# Fitting a Minibinder to a Site on a DUF1330 Domain-Containing Protein

The target is a DUF1330 domain-containing protein from Alphaproteobacteria. The chosen site poses a mixed chemical problem. Its helices present tyrosine, histidine and lysine beside small aliphatic side chains, a loop carries a glutamate, and an edge made of strand and loop adds proline, valine and phenylalanine. A binder has to cover greasy and aromatic surface while also answering scattered charges and polar backbone groups.

Target sequence: MFHMLTCFDLKPGTEIGAFRSSYSDFVKYMQSINLVEGTGPIGERQSDTAMDTDGERDHSFFVIMSFKDRAQVDEAVALLYAHDGPSEVAHKAVYWKVENPVFICWQDLD

Starting binder, a minibinder of 76 residues: MKKKKLTKRQRRRQRLREEADQFLEEGYEKLKEKGIPNDDTVEYYLQVLYHAASQGVLGRVAPYPAIRKFLDLLRQ

Predicted starting complex, target first:
Amino acid sequence: MFHMLTCFDLKPGTEIGAFRSSYSDFVKYMQSINLVEGTGPIGERQSDTAMDTDGERDHSFFVIMSFKDRAQVDEAVALLYAHDGPSEVAHKAVYWKVENPVFICWQDLD
Amino acid sequence: MKKKKLTKRQRRRQRLREEADQFLEEGYEKLKEKGIPNDDTVEYYLQVLYHAASQGVLGRVAPYPAIRKFLDLLRQ
Repeated sequence: MFHMLTCFDLKPGTEIGAFRSSYSDFVKYMQSINLVEGTGPIGERQSDTAMDTDGERDHSFFVIMSFKDRAQVDEAVALLYAHDGPSEVAHKAVYWKVENPVFICWQDLD
Repeated sequence: MKKKKLTKRQRRRQRLREEADQFLEEGYEKLKEKGIPNDDTVEYYLQVLYHAASQGVLGRVAPYPAIRKFLDLLRQ
């Protein structure tokens, strides 16, 4: 399985509940067209713990989206970059609420 | 005294952000010169390119057809 961690902040005035709703709709749509396998929960950074050792990033929120394989994620990205149709409507509701995203991708090892 | 000392990665990231900021300013100026309105679609591709440039991954997004078409529009 292929995974993409998104580290992100919300634009000023955006509530996490509103983001959660838009993100859920986006994932459900992309699942319905077989371009996303699933998602983990949205998490809030705990920067005051001893195990939070990264001094490079200061994002407040994190979520992992999962794909069947590299081919599925590449197809999903190509569709979203086309910037058209129902996928763009759902995607805009997400990226319009986000700022400073960083994406970290990996594939499961056997 | 606690001092902020930038690592090698942090300095590179800062340079990339500065270059991406300049790219974005030049992009807006080129749109103005060409009389292309900055609608939602144009702004979307500018922000995709800005983000990619600021992370040093412009080469990963540039081959996508929609991205390539927009880059060609800016450069003619």

Both the structures and the binding effects described here were inferred by computation; none was measured.

In the starting model, the binder's helix 2 did much of the work. Its Tyr44 lay against target His83 and Tyr95 and hydrogen-bonded to the backbone of target Leu80. Its Tyr45 bonded to the backbone of target Tyr81 and Ala82, and its Asp40 formed a salt bridge with target Lys92. Around target Tyr81 gathered binder Val48, Val61, Tyr64 and Ile67. On helix 1, binder Arg13 paired with target Glu56. Each variant below was built from the best design so far and compared with it.

1. The first variant carried two substitutions, Val61Ile in helix 3 and Tyr64His in the loop that follows. Computed binding went down, and the starting design stayed in place. Val61 had rested on target Tyr81, while Tyr64 had covered target Val77, Ala78 and Tyr81. The model gave no trustworthy placement for the new side chains. Histidine's smaller, more polar ring may have covered this greasy patch less well, but the pair cannot be separated.

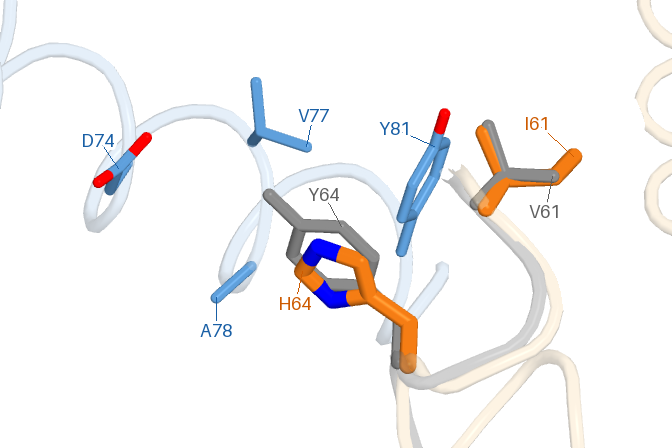
Val61Ile and Tyr64His near target Asp74, Val77, Ala78 and Tyr81, with the old side chains in gray, the new ones in orange and the target's residues in blue. Only one of the repeated predictions is pictured each time, with dashes for its possible hydrogen bonds; the text follows the consensus of the predictions, so the two can differ.

2. The next variant combined Gln55Ile, near the end of helix 2, with Tyr64Val. Computed binding fell sharply, so neither substitution was kept. Gln55 had only grazed target Val102, whereas Tyr64 had broad contact with target Val77, Ala78 and Tyr81. No reliable docked arrangement emerged to show what replaced those contacts. Valine is greasy but much smaller than tyrosine and has no ring, which may have left the patch poorly covered. The share owed to Ile55 is unknown.

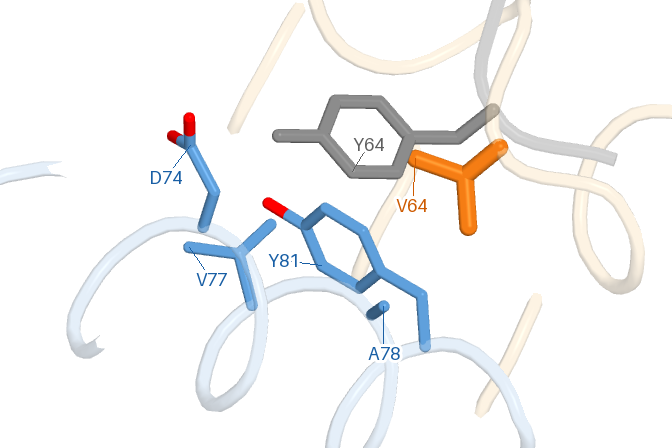
Tyr64Val beside target Asp74, Val77, Ala78 and Tyr81.

3. Another pair followed: Arg13Lys in helix 1 and Tyr64Asn in the loop. Computed binding dropped a long way, and the starting design remained the best so far. Arg13 had formed a salt bridge with target Glu56, and lysine keeps the positive charge that such a pairing needs. Asn64, by contrast, is small and polar where Tyr64 had met a largely greasy patch. That mismatch is a plausible reason for the fall, though the two changes were not tested apart, and the predicted pose was too uncertain to help.

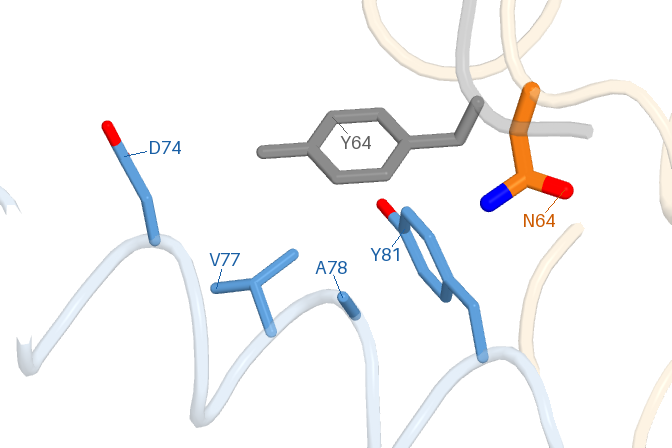
Tyr64Asn beside target Asp74, Val77, Ala78 and Tyr81.

4. This variant made one substitution, Tyr64Asp. Computed binding went down by a large margin, and the change was dropped. Here the effect belongs to position 64 alone. Tyrosine had lain across target Val77, Ala78 and Tyr81; aspartate is smaller, charged and without a ring. It probably could not replace that greasy, aromatic cover, although the model offered no dependable view of the altered interface.

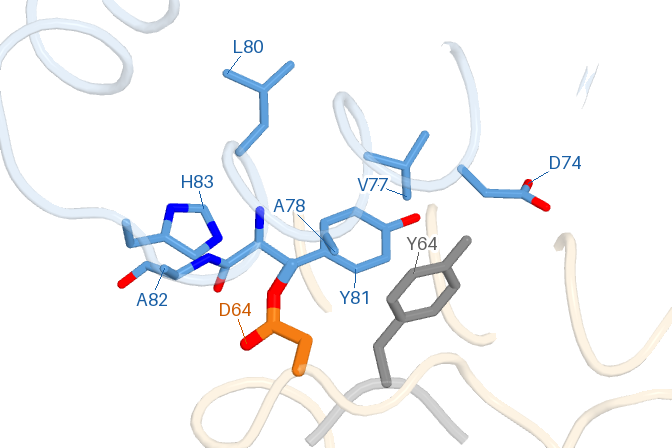
Tyr64Asp with target Asp74, Val77, Ala78, Leu80, Tyr81, Ala82 and His83.

5. Here Gln10Glu in helix 1 was paired with Val61Tyr in helix 3. Computed binding fell steeply, leaving the best design so far as it was. Gln10 had made only light contact with target Gly55 and Glu56, and Val61 had touched target Tyr81. A glutamate near target Glu56 may have introduced repulsion between like charges, while tyrosine is far bulkier than valine. Either could have mattered; the variant does not say which, and its modelled pose was not reliable.

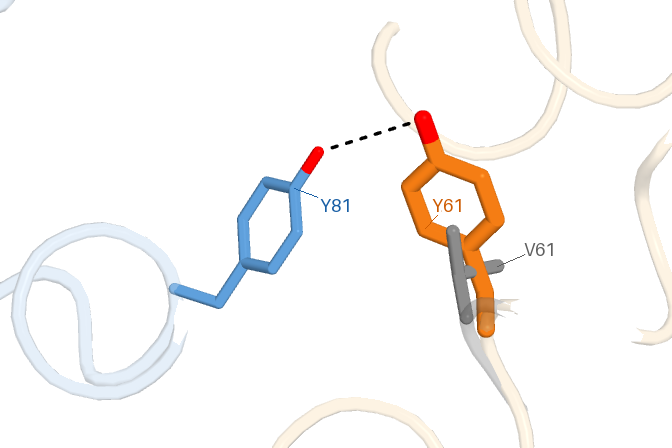
Val61Tyr beside target Tyr81.

6. A single substitution came next, Tyr44Thr, in the middle of helix 2. Computed binding went down greatly, and Tyr44 was retained. This tyrosine had joined two kinds of contact: a hydrogen bond to the backbone of target Leu80 and broad contact with target His83 and Tyr95. Threonine keeps a hydroxyl group but loses the ring and most of the size, so it probably could not fill the same space. No settled pose was available to check this.

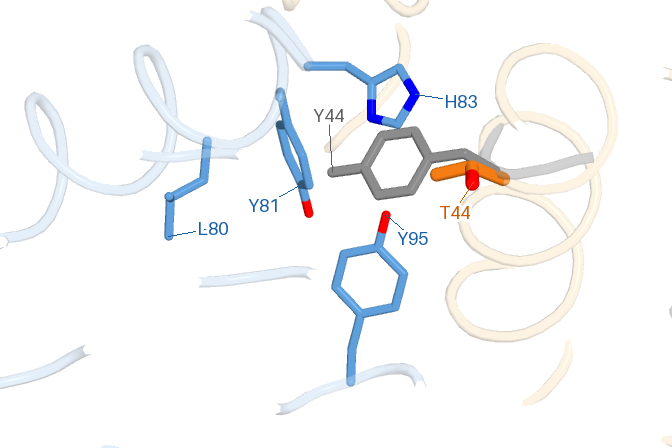
Tyr44Thr, laid onto the earlier design's pose, with target Leu80, Tyr81, His83 and Tyr95.

7. Val48Trp, also in helix 2, was tried alone. Computed binding suffered a large drop, and valine stayed. Val48 had sat against target Tyr81 as a compact, greasy contact. Tryptophan is greasy too, but very much larger, so crowding is a reasonable inference. The model did not settle on a binding arrangement that could confirm it.

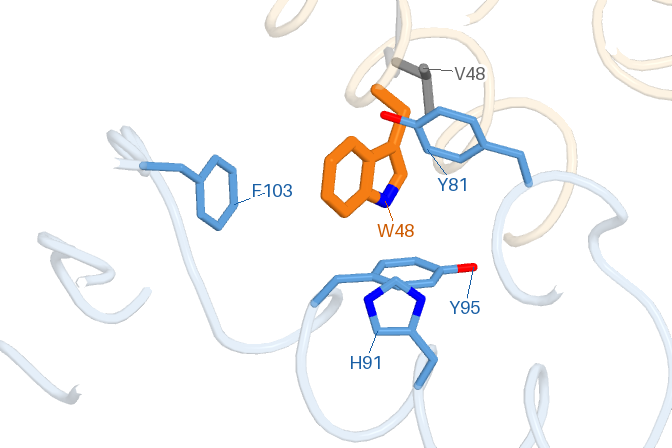
Val48Trp with target Tyr81, His91, Tyr95 and Phe103.

8. This variant brought together Thr41Lys and His51Asn, both in helix 2. Computed binding went up, and the pair was carried forward as the new best design. Lys41 still lay against target His83, as Thr41 had. Asn51 gave up His51's hydrogen bond to the backbone of target Pro101 and kept only faint contact with target Pro101 and Phe103. Elsewhere, Tyr44 gained contact with target Tyr81, while Tyr45 lost its bond to the backbone of target Ala82 and its contact with target His83. This balance of contacts does not explain the gain, and neither substitution can claim it alone.

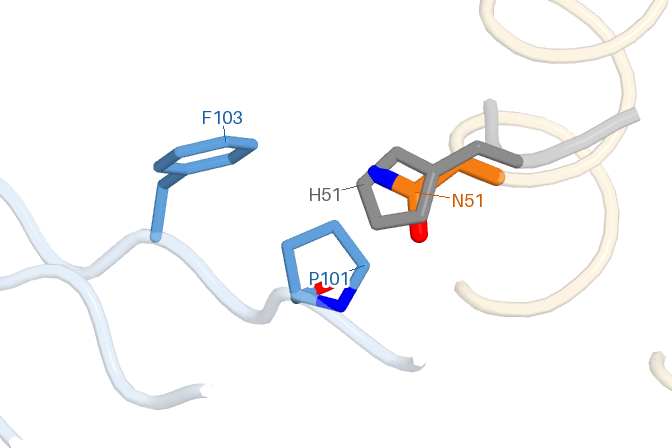
His51Asn beside target Pro101 and Phe103.

9. Starting from that improved design, Lys41Glu was tested by itself. Computed binding fell far, so Lys41 was kept. The lysine had rested against target His83, and glutamate reverses its charge. That reversal is the clearest chemical difference, but contact with His83 alone does not show why it should cost so much. The altered interface could not be modelled with confidence.

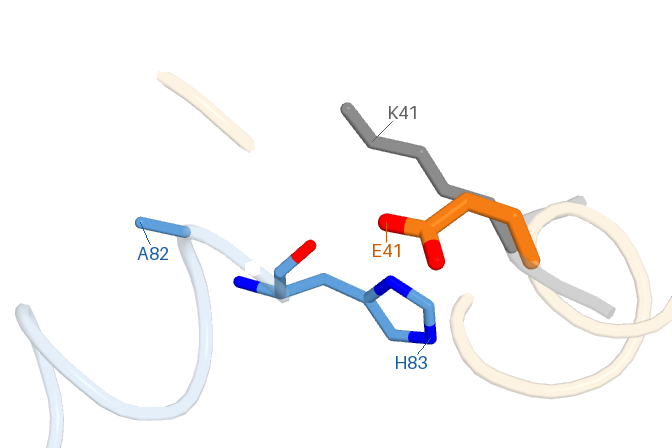
Lys41Glu, laid onto the earlier design's pose, with target Ala82 and His83.

10. Gln10Gly in helix 1 and Val48His in helix 2 were made together. Computed binding went sharply down, and both were set aside. Gln10 had little more than brushed target Glu56; Val48 had a firmer place against target Tyr81. Histidine is larger and more polar than valine, so it may have suited this greasy contact poorly. Glycine, which tends to loosen helices, may also have contributed, and no clear pose was found to weigh the two.

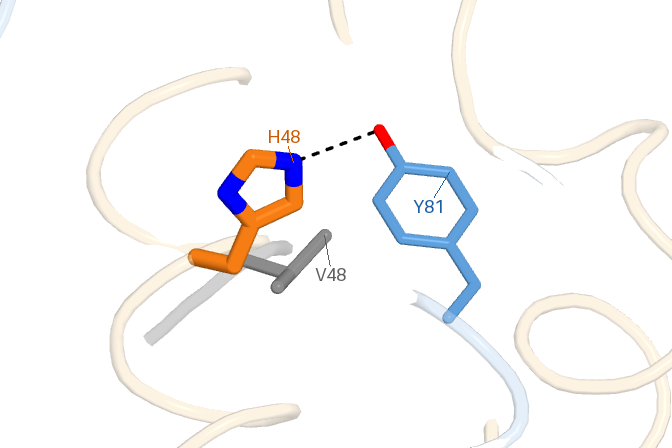
Val48His beside target Tyr81.

11. The next pair was Gly27Ala, at the end of helix 1, and Gln47Met, in helix 2. Computed binding rose, and both substitutions entered the best design so far. Neither original residue had a lasting contact with the target. Ala27 still had none, but Met47 now lay against target Tyr95. A flexible, greasy side chain suits an aromatic neighbor, so this new contact may account for some of the gain. Because the changes came together, Ala27's part remains open.

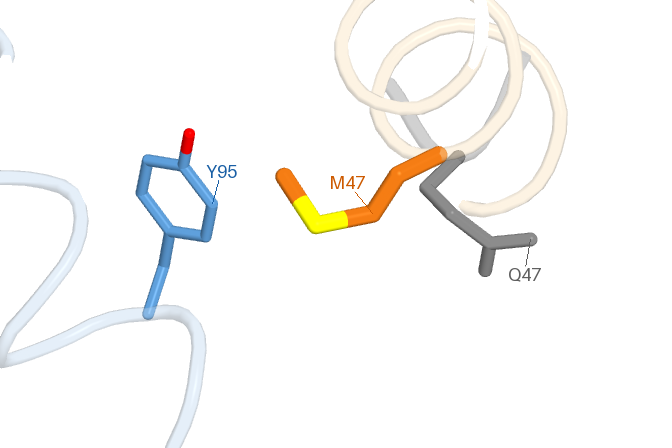
Gln47Met beside target Tyr95.

12. Lys41Gln and Tyr44Trp were then combined in helix 2. Computed binding dropped heavily, and the previous design was retained. The contacts looked surprisingly healthy. Gln41 still met target His83, and Trp44 kept the bond to the backbone of target Leu80 along with contacts to target Tyr81, His83, His91 and Tyr95, adding one to the Leu80 side. Tyr45 even regained its bond to the backbone of target Ala82. The contacts therefore do not explain the loss, and the pair leaves its source undecided.

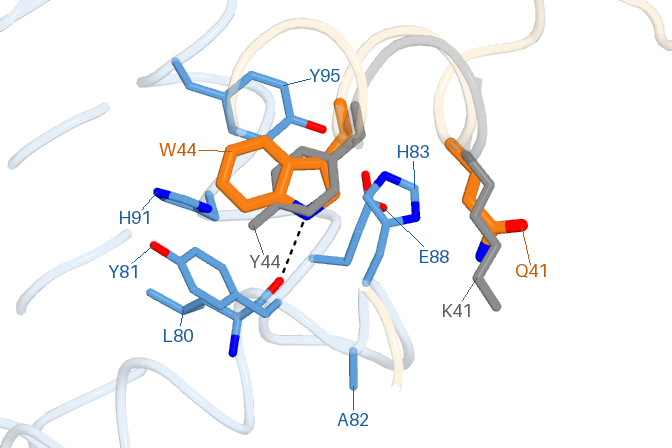
Lys41Gln and Tyr44Trp with target Leu80, Tyr81, Ala82, His83, Glu88, His91 and Tyr95.

13. Gln10Tyr in helix 1 was joined with Lys41Leu in helix 2. Computed binding went down strongly, and neither was adopted. By this stage Gln10 had no steady partner on the target, while Lys41 still lay against target His83. Leucine removes the lysine's positive charge, which may have mattered, but the bulky new tyrosine could equally have disturbed the fit. The prediction supplied no firm arrangement to decide between them.

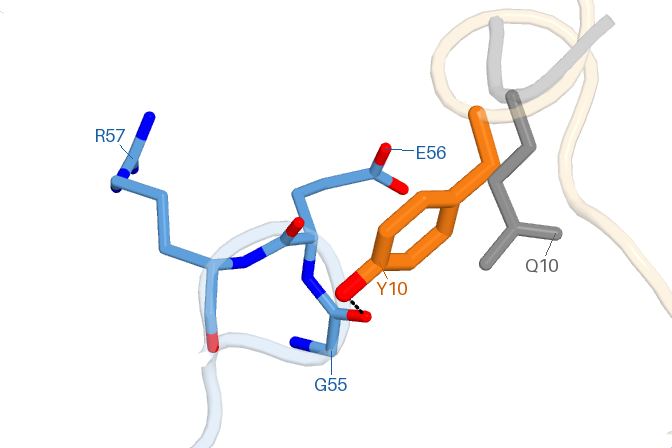
Gln10Tyr near target Gly55, Glu56 and Arg57.

14. This variant paired Asp40Glu with Gln55Leu, toward opposite ends of helix 2. Computed binding went down, though less severely than in many other variants, and the best design so far stood. Glu40 preserved the salt bridge with target Lys92 and added contact along it. Leu55 touched target Val102 but lost the hydrogen bond that Gln55 had made to the backbone of target Pro101. Losing that polar link is a possible reason for the decline, since leucine's side chain cannot form it. Tyr45 also regained its bond to the backbone of target Ala82, which did not rescue the result.

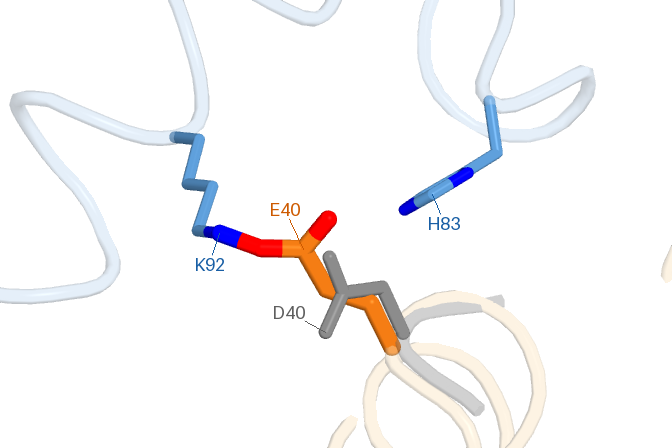
Asp40Glu with target His83 and Lys92.

15. Tyr44Arg was tested alone. Computed binding fell by a wide margin, and tyrosine stayed at position 44. Arg44 still reached target His83 and Tyr95, but it lost contact with target Tyr81 and His91 and the hydrogen bond to the backbone of target Leu80. Tyr45 gained contact with target His83, yet this was evidently not enough in the prediction. Arginine is long but lacks an aromatic ring, which probably explains part of the lost cover.

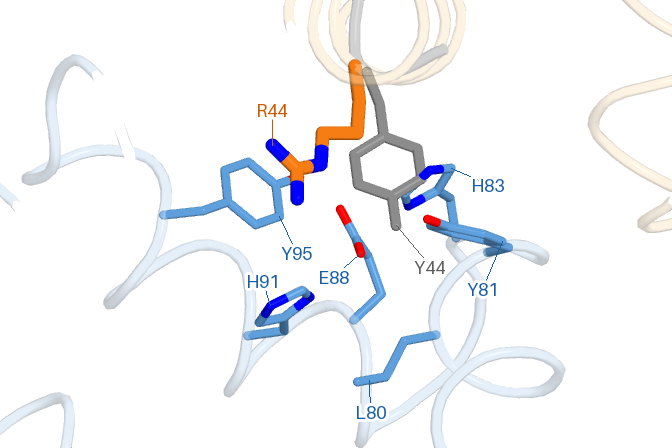
Tyr44Arg with target Leu80, Tyr81, His83, Glu88, His91 and Tyr95.

16. One substitution was made in helix 4, Ala66Asp. Computed binding went up, and Asp66 was carried forward. Ala66 had only skimmed target Tyr81 and Ala82, whereas Asp66 settled against both. The larger side chain probably helped by reaching farther across this edge. As nothing else was changed, the predicted gain can be assigned to this position.

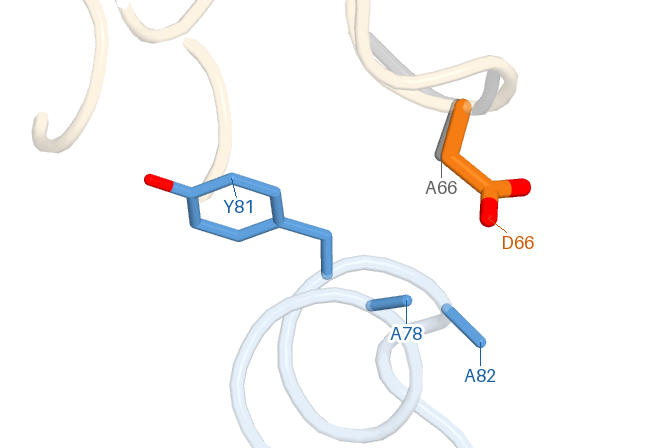
Ala66Asp with target Ala78, Tyr81 and Ala82.

17. Lys41Met in helix 2 was combined with Val61Asn in helix 3. Computed binding went down very markedly, and both original residues were kept. Lys41 had met target His83, and Val61 had met target Tyr81. Asparagine is polar where valine had offered a greasy surface, so it may have weakened the latter contact. Methionine also removed a positive charge, and with no dependable pose the two effects stay entangled.

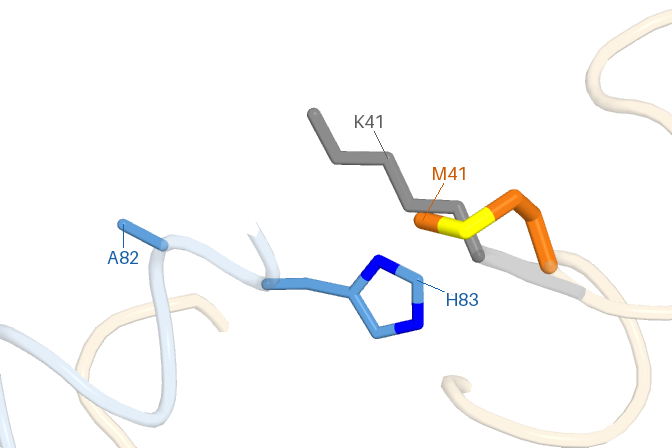
Lys41Met, laid onto the earlier design's pose, with target Ala82 and His83.

18. Tyr64Lys was made on its own. Computed binding declined sharply, and the tyrosine was retained. In the best design so far, Tyr64 still covered target Val77, Ala78 and Tyr81. Lysine has length, but it swaps the aromatic ring for a flexible, charged chain, probably a poor match for this mostly greasy patch. The modelled complex was too unsettled to show where Lys64 would go.

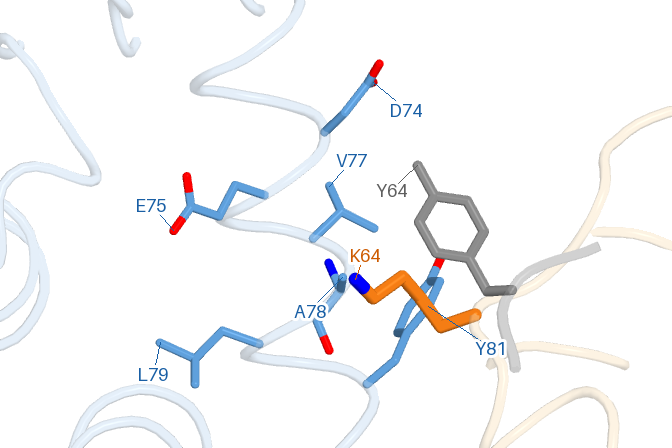
Tyr64Lys, laid onto the earlier design's pose, with target Asp74, Glu75, Val77, Ala78, Leu79 and Tyr81.

19. Arg9Lys in helix 1 was paired with Tyr44Trp in helix 2. Computed binding fell a long way, and the best design so far was left unchanged. Lys9 kept Arg9's contact with target Glu56. Trp44 still lay against target Tyr81, His83, His91 and Tyr95, but the hydrogen bond from Tyr44 to the backbone of target Leu80 was gone. That loss may have contributed, though the shared change at position 9 prevents a firm assignment.

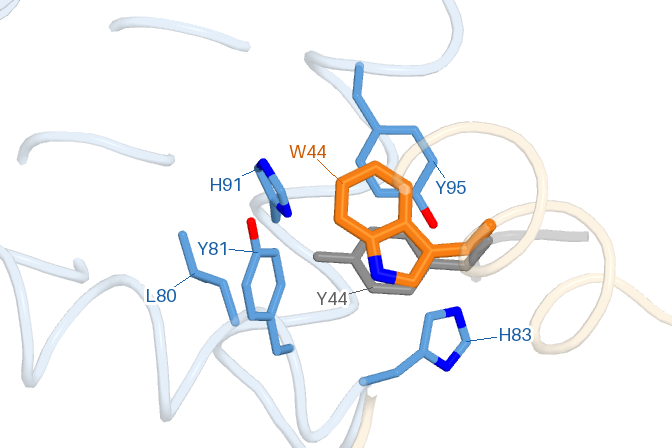
Tyr44Trp with target Leu80, Tyr81, His83, His91 and Tyr95.

The overall best was the design that emerged from the Ala66Asp variant. It differed from the start by Gly27Ala, Thr41Lys, Gln47Met, His51Asn and Ala66Asp. Its computed binding was far above that of the starting design, and its interface was predicted with confidence.

Final binder: MKKKKLTKRQRRRQRLREEADQFLEEAYEKLKEKGIPNDDKVEYYLMVLYNAASQGVLGRVAPYPDIRKFLDLLRQ

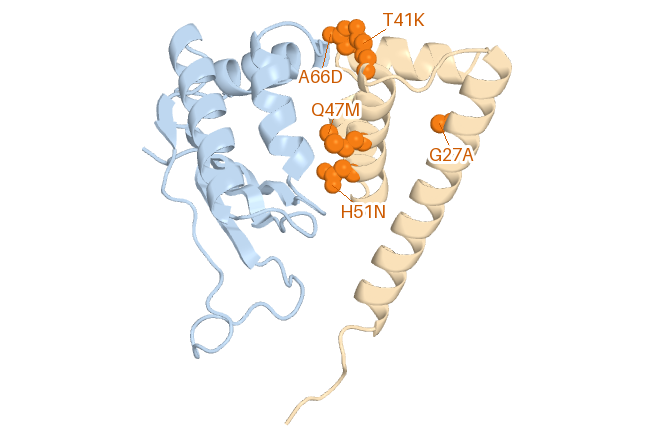
The whole final complex, with the target in pale blue, the binder in pale orange and the side chains that differ from the start shown as orange spheres.

What this target wants from a binder, as far as the predictions show, is a firm grip around target Tyr81. They favor tyrosine at binder position 64, where aspartate and lysine each failed alone and histidine, valine and asparagine did poorly in pairs. They favor tyrosine at position 44 as well: threonine and arginine each lowered computed binding greatly, and tryptophan did so in two different pairs, even when most contacts survived. Aromatic character alone does not seem to be enough there.

Compact, greasy valine is favored at positions 48 and 61. Tryptophan at 48 is the clear warning against bulk; the other replacements at these two positions were tested only alongside other changes. Binder Tyr45 and Ile67 also belong to the predicted interface, but were never varied.

Around this core, the predictions favor Lys41 over glutamate beside target His83. Glutamine, leucine and methionine also accompanied large falls there, always with a partner change. Met47 beside target Tyr95 and Asn51 came in with improved pairs, so their separate worth is unproven. Asp66, tested alone, has firmer support.

At the edges, it seems sensible to keep an acidic residue at position 40 for target Lys92, basic residues at 9 and 13 for target Glu56, and Gln55 for the backbone of target Pro101, though none of these was tested alone. The main things to avoid are losing the aromatic cover at 44 and 64, crowding position 48, and putting a negative charge at 41. A full set of contacts is not a guarantee either: some variants kept nearly all of theirs and still fell far in computed binding.